Our target was a DNA-binding protein from Enterobacterales, possibly just one domain of it. The site of interest was a stretch of beta strands and adjoining loops, bearing a mixture of charged, aromatic and other hydrophobic side chains.

Here is the target sequence: MANYGLFVKGKMLGARQRPKVNGQGYYNEIGVGLEIPDGFGGTKSDQVIIRVSQSLVNAGLMNQANSFVGKLVQIPVYVRAWSMEGRDGVTYNLSNDAAITEIKG

We began with this 91-residue minibinder: HDDDDDDEIFSELKSEILFYLKLFGSDNLKFKISAAGPIEVLLTKDKDAGTFSIYLYENGEWRKITDKEALAAIIEEIIDALDAALDALFQ

Folding the sequences together gives this model.
């Protein structure tokens, strides 16, 4: 698959499932660790949560993510924006045909 | 048989969509999705039939999604947006 577009680069934290508030199913997620400047010459830890579609779960992407825990990775994503009932936000979503790539060096 | 399979998929989706409409307290839920080009969506509940309809805003008009392929092309994005909105409200 193409290596163009938006990517999240960071330390792989692994995959997780969170129960949906409606009680019907799970959010399937991959975590990527970041180091962000703190404004005082140092850094603080942060993370980006990337949602994984069921088709990618079935293709083994959650297991693949867990195999990269602790490694520097580049993960292709697409961004979805939503606006509803006076609230808005974005989600980061693992691209279809995605490949998680370890970055060496 | 293809229609039967699609009806079962719609039935499961129907339960999920109607749950979101009830949770947000509305028979009509309008929202926007997609960062690449906002797609304005309207979900409506038909209380008499116990069903729902999905409309997209295109070229100044609300157009009802009436076929399975058109629904399949956008339904994952719609559900993802509803899930994200619900998640944000209860975190």
């Amino acid at each position: 698959m193409a290596n163009y577009g938006l990517f999240v680069k960071g330390k792989m934290l692994g995959a997780r499932q969170r129960p949906k508030v409606n009680g019907q199913g799970y959010y399937n997620e991959i975590g990527v660790g970041l180091e962000i400047p703190d404004g005082f010459g140092g850094t603080k830890s942060d993370q980006v949560i990337i949602r994984v579609s069921q088709s990618l779960v079935n293709a083994g992407l959650m297991n693949q993510a867990n195999s990269f825990v602790g490694k520097l990775v580049q993960i292709p994503v697409y961004v979805r924006a939503w606006s509803m009932e006076g609230r808005d936000g974005v989600t980061y979503n693992l691209s279809n045909d995605a490949a998680i790539t370890e970055i060496k060096g | 048989h293809d229609d039967d399979d699609d009806d079962e998929i719609f039935s499961e989706l129907k339960s999920e969509i109607l749950f979101y409409l009830k949770l947000f307290g509305s028979d009509n839920l309008k929202f926007k999705i997609s960062a690449a080009g906002p797609i304005e969506v309207l979900l409506t509940k038909d209380k008499d039939a116990g069903t729902f309809s999905i409309y997209l805003y295109e070229n100044g008009e609300w157009r009802k999604i009436t076929d399975k392929e058109a629904l399949a092309a956008i339904i994952e994005e719609i559900i993802d947006a509803l899930d994200a909105a619900l998640d944000a409200l209860f975190q």

Every structure and binding effect you will hear about was computed, not measured. Each mutant was made from, and compared with, the best design so far, which I will call the current lead.

## Ala84 to Asp

We first changed Ala84 to Asp in the binder's second helix. The starting design had no reliable pose, so the alanine had no known partners. The calculation was essentially indifferent, and the mutant also lacked a clear placement. We kept the starting design.

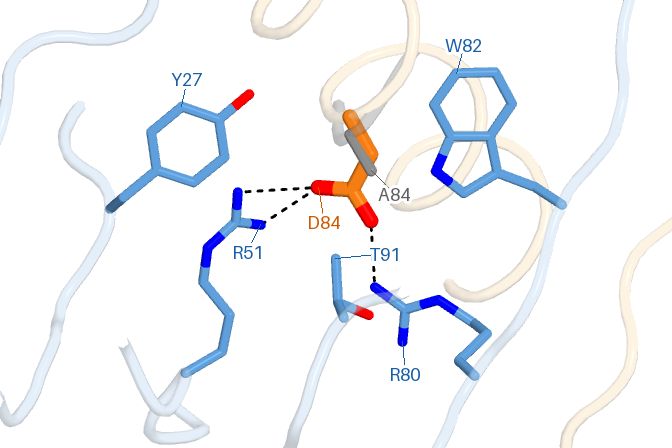
Ala84 to Asp near target Tyr27, Arg51, Arg80 and Trp82, with the old side chain gray, the new one orange and the target's residues blue. Throughout, dashed lines are the polar contacts of just the one model drawn; the text counts only contacts that most of the models share.

## Glu77 to Pro

In the same helix we changed Glu77, likewise without assignable contacts, to Pro. This was predicted to be advantageous and became the current lead. A defined pose emerged, with the proline against target Arg80. Its rigid ring may have helped set the helix's position.

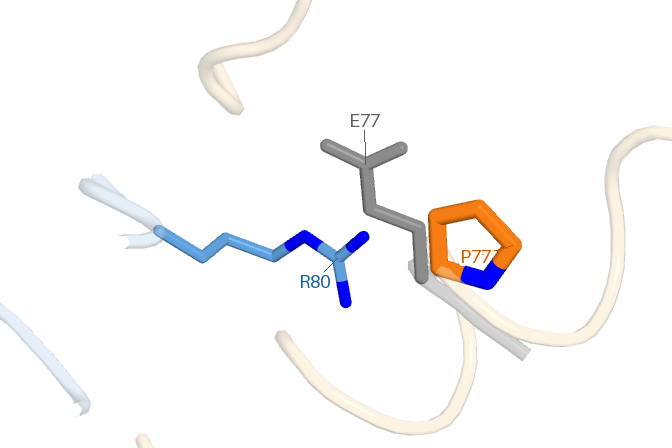
Glu77 to Pro, with target Arg80.

## Leu29 to Tyr

Leu29, in the binder's first strand, rested against target Met84 and Glu85, and we replaced it with Tyr. Predicted affinity was lower. The pose became uncertain, perhaps because the larger ring did not fit leucine's space.

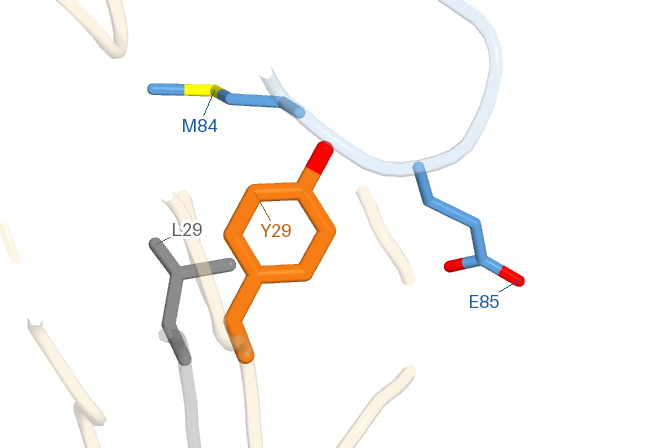
Leu29 to Tyr, with target Met84 and Glu85.

## Ala85 to Pro

Next came Ala85 to Pro, where the second helix met target Trp82 and Met84. The calculation strongly disfavored it, and no dependable pose remained. Proline cannot donate a backbone hydrogen bond, so here it probably distorted the helix at the contact surface.

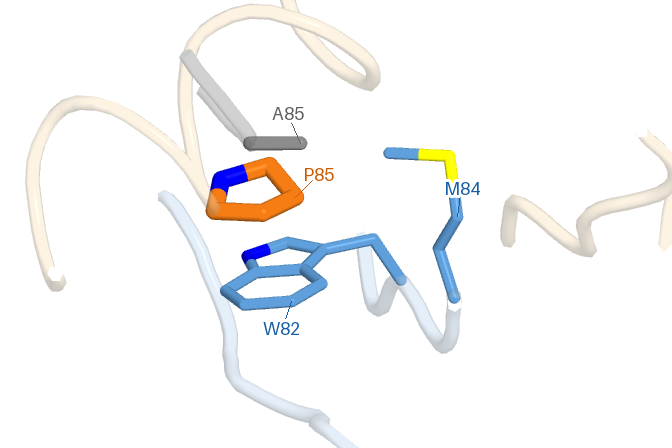
Ala85 to Pro, with target Trp82 and Met84.

## Phe24 to Tyr and Ala85 to Ile

This mutant combined Phe24 to Tyr, in the first helix against target Met84, with Ala85 to Ile, against target Trp82 and Met84. The pair was predicted to be tolerated, without displacing the current lead. Both new residues kept those partners, although binder Leu29 lost touch with target Glu85. Position 85 apparently had room, suggesting that proline's problem had been the backbone.

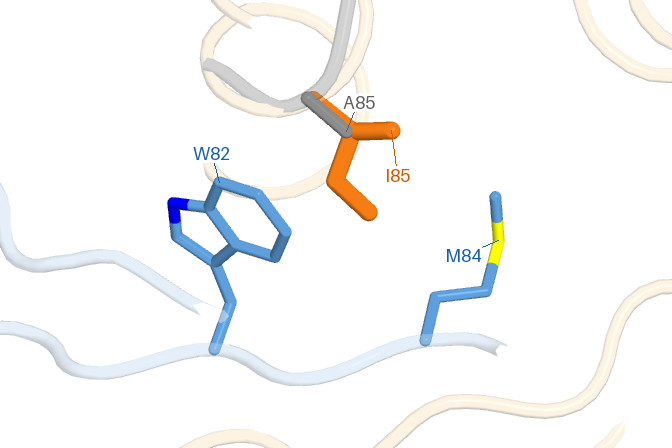
Ala85 to Ile, with target Trp82 and Met84.

## Phe31 to Tyr

Phe31, in the first strand, also lay against target Met84, and we changed it to Tyr. The modelled interface deteriorated, and the binder could no longer be placed reliably. The added hydroxyl may have been unwelcome in hydrophobic surroundings.

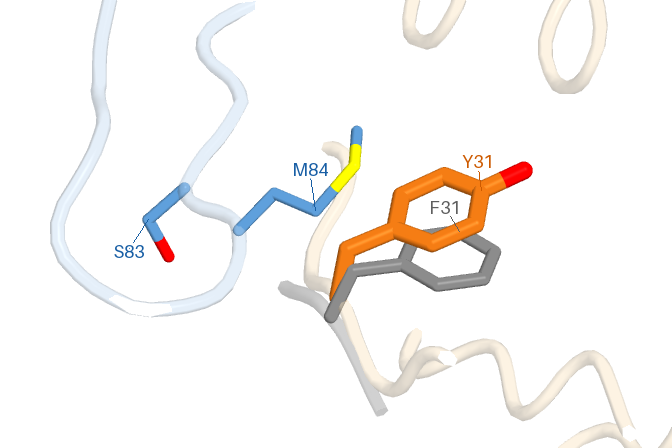
Phe31 to Tyr, with target Ser83 and Met84.

## Leu89 to Met

Near the end of the second helix, Leu89 only grazed target Arg87. Changing it to Met was favored by the calculation, giving a new current lead. Methionine made similarly faint contact, while binder Asp83 gained packing against target Lys20. The local contacts did not explain the gain.

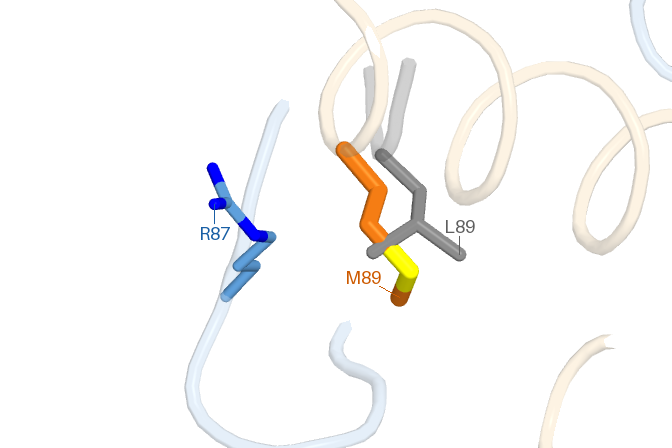
Leu89 to Met, with target Arg87.

## Lys32 to Arg

We then tried Lys32 to Arg, at a strand position whose backbone hydrogen-bonded to that of target Ser83. Predicted affinity hardly moved, so lysine stayed. The bond persisted, as you might expect for a main-chain interaction.

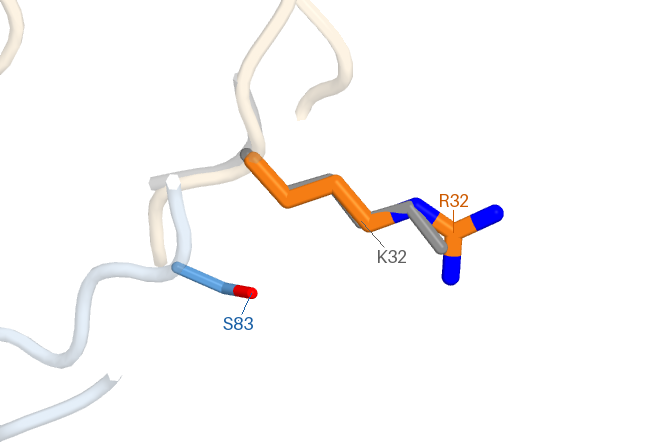
Lys32 to Arg, with target Ser83.

## Leu29 to Tyr, with Met89 present

Leu29, still against target Met84 and Glu85, was again changed to Tyr. This time the substitution was predicted to be severely damaging. The pose was once more unresolved, consistent with a poor fit for tyrosine in either background.

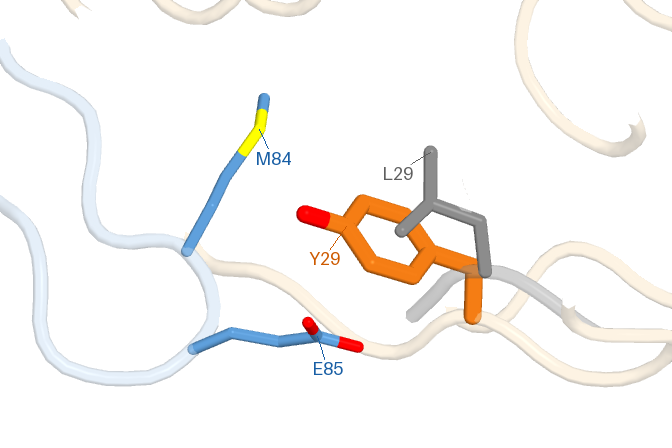
Leu29 to Tyr, beside target Met84 and Glu85.

## Ser34 to Phe

Ser34, in the first strand, packed against target Ala81 and made hydrogen bonds with both Ala81 and Arg80. With Phe in its place, predicted affinity was lower. Only the bond between its backbone and Ala81's survived. Serine's small size and hydroxyl probably suited this close approach of the chains.

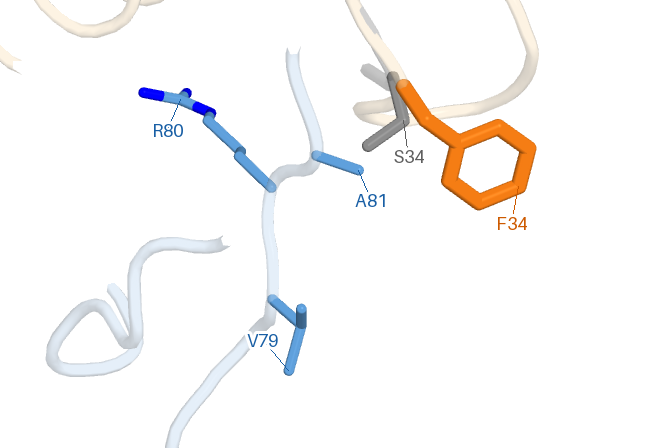
Ser34 to Phe, with target Val79, Arg80 and Ala81.

## Phe31 to Leu

Returning to Phe31 and its contact with target Met84, we substituted Leu. The calculation disfavored this mutant. Leucine still touched Met84, but contacts shifted elsewhere: binder Asp83 lost its packing against target Lys20 and Tyr27, while Ile33, Leu86 and Asp87 picked up new interactions. Together with the tyrosine result, this suggested a need for a full-sized, nonpolar ring.

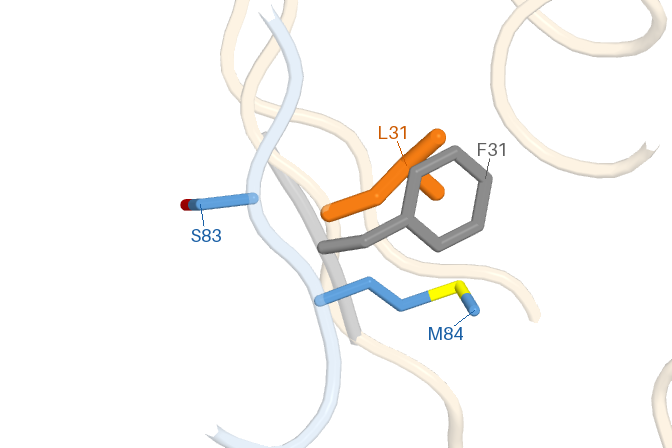
Phe31 to Leu, with target Ser83 and Met84.

## Phe24 to His

Phe24 now lay against both Met84 and Glu85 of the target, and we changed it to His. The modelled interface deteriorated. Histidine lost Met84 and merely brushed Glu85, and new polar contacts from the first helix to target Lys20 and Gln24 did not compensate. Since tyrosine had been accommodated, a larger, more hydrophobic ring was probably what mattered.

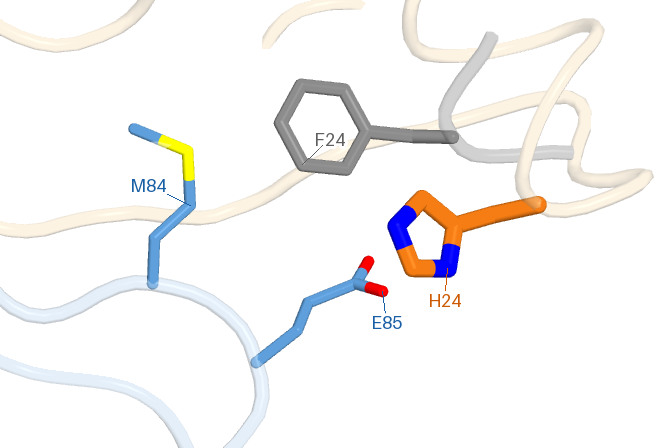
Phe24 to His, with target Met84 and Glu85.

## Asp87 to Glu and Ala88 to Gln

Here we paired Asp87 to Glu with Ala88 to Gln in the second helix. Asp87 had a salt bridge to target Arg18 and touched Tyr27, but sat near the like-charged Glu29. Ala88 touched target Trp82. The modelled interface improved, and this became the current lead.

Glu87 kept the salt bridge, packed against Arg18 and no longer sat close to Glu29. Gln88 kept Trp82 and hydrogen-bonded to the backbone of target Asp88. Elsewhere, binder Glu16 took over from Asp83 in a salt bridge with target Lys20, Asp80 replaced Asp83 in hydrogen bonding to Tyr27, and Leu23 reached Val21. Longer reach and less repulsion may have helped, but neither substitution was tested alone.

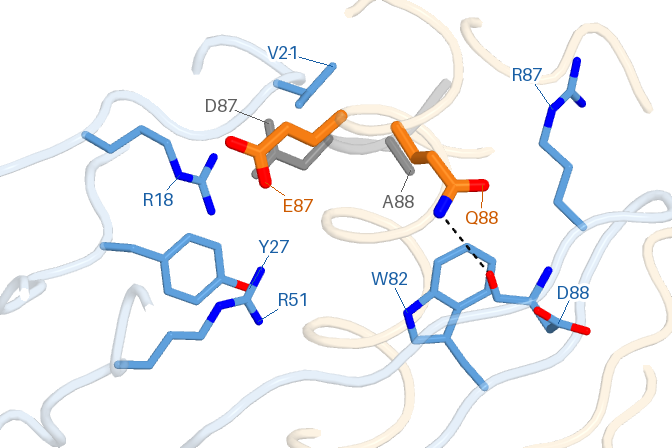
Asp87 to Glu and Ala88 to Gln, with target residues including Arg18, Tyr27, Trp82 and Asp88.

## Glu16 to Arg and Leu29 to Asn

We changed Glu16, the first-helix partner of target Lys20, to Arg, and Leu29, against target Met84 and Glu85, to Asn. Predicted affinity was much lower, with no trustworthy pose. Reversing a salt bridge's charge and making a hydrophobic contact polar were both plausible causes, and we could not separate them.

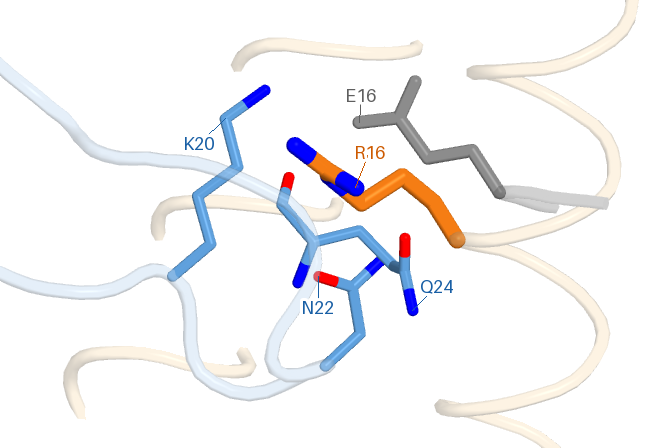
Glu16 to Arg, laid onto the earlier design's pose, with target Lys20, Asn22 and Gln24.

## Asn59 to Asp

Asn59 sat in a binder loop without lasting target contact. Changing it to Asp was predicted to be tolerated, and we kept asparagine. Aspartate made no stable contact either, so its charge presumably had little to act on.

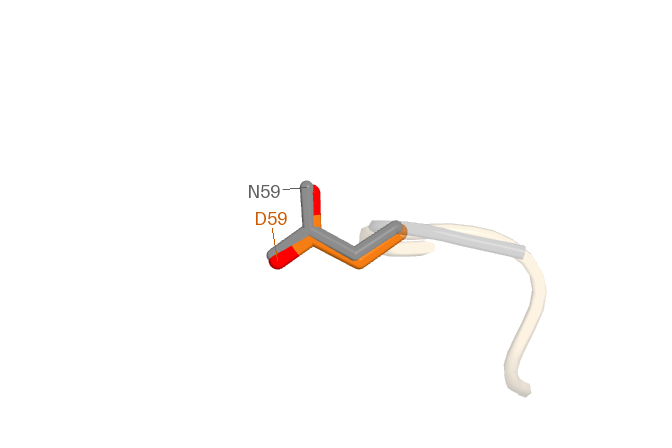
Asn59 to Asp, with no target residue close enough to draw.

## Leu23 to Met

In the first helix, Leu23 packed against target Val21 and Asn22. Its replacement by Met was predicted to be damaging. Methionine held neither contact, although binder Phe19 now touched Val21. Branched leucine probably fitted this loop better than a flexible chain did.

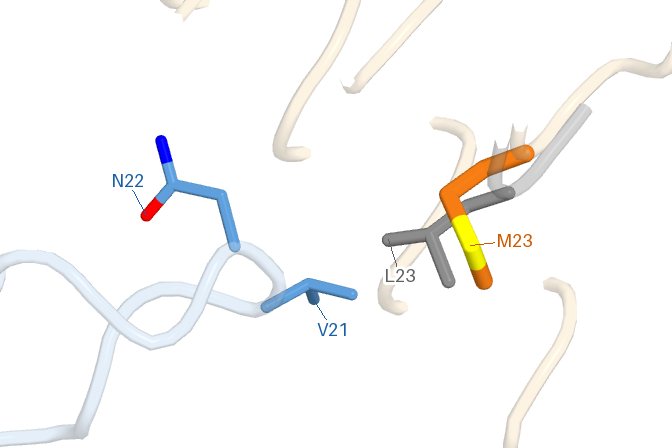
Leu23 to Met, with target Val21 and Asn22.

## Phe19 to Ala

One helical turn away, we changed Phe19, which lay against target Gln24, to Ala. The calculation favored this, and we carried it forward. Alanine packed against target Asn22 instead. Removing the ring may have let the helix settle closer to this polar loop.

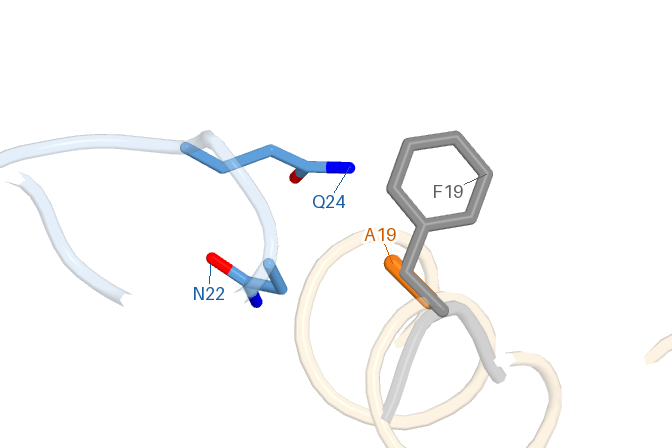
Phe19 to Ala, with target Asn22 and Gln24.

## The resulting design

That mutant was the best overall, carrying Phe19 to Ala, Glu77 to Pro, Asp87 to Glu, Ala88 to Gln and Leu89 to Met. It was predicted to bind far better than the starting design, with a confidently modelled interface.

Here is its sequence: HDDDDDDEIFSELKSEILAYLKLFGSDNLKFKISAAGPIEVLLTKDKDAGTFSIYLYENGEWRKITDKEALAAIIEPIIDALDAALEQMFQ

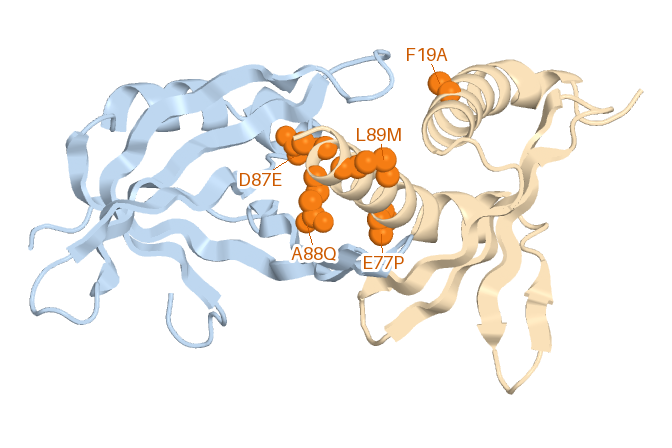
The whole final complex, with the target pale blue, the binder pale orange and the side chains that differ from the start as orange spheres.

So what did this target want? The predictions favored a hydrophobic cluster around target Met84, built from binder Phe24, Leu29, Phe31, Leu82 and Ala85, with target Trp82 covered by the second helix. Alongside it, binder Lys32 and Ser34 paired their backbones with target Ser83 and Ala81.

The target's basic residues were met by acids: binder Glu16 for Lys20, Asp80 and Asp83 for Arg51, and Asp83 and Glu87 for Arg18. At the target's Val21 and Asn22 loop, the models preferred leucine at binder position 23 and a small residue at 19. They also favored proline at 77, methionine at 89, and Glu87 and Gln88 as a pair.

The predictions argued against proline at binder position 85, a bulky ring at 34, tyrosine at 29, histidine at 24, methionine at 23, and either tyrosine or leucine at 31, as well as Arg16 combined with Asn29. Above all, they favored preserving the fit around target Met84.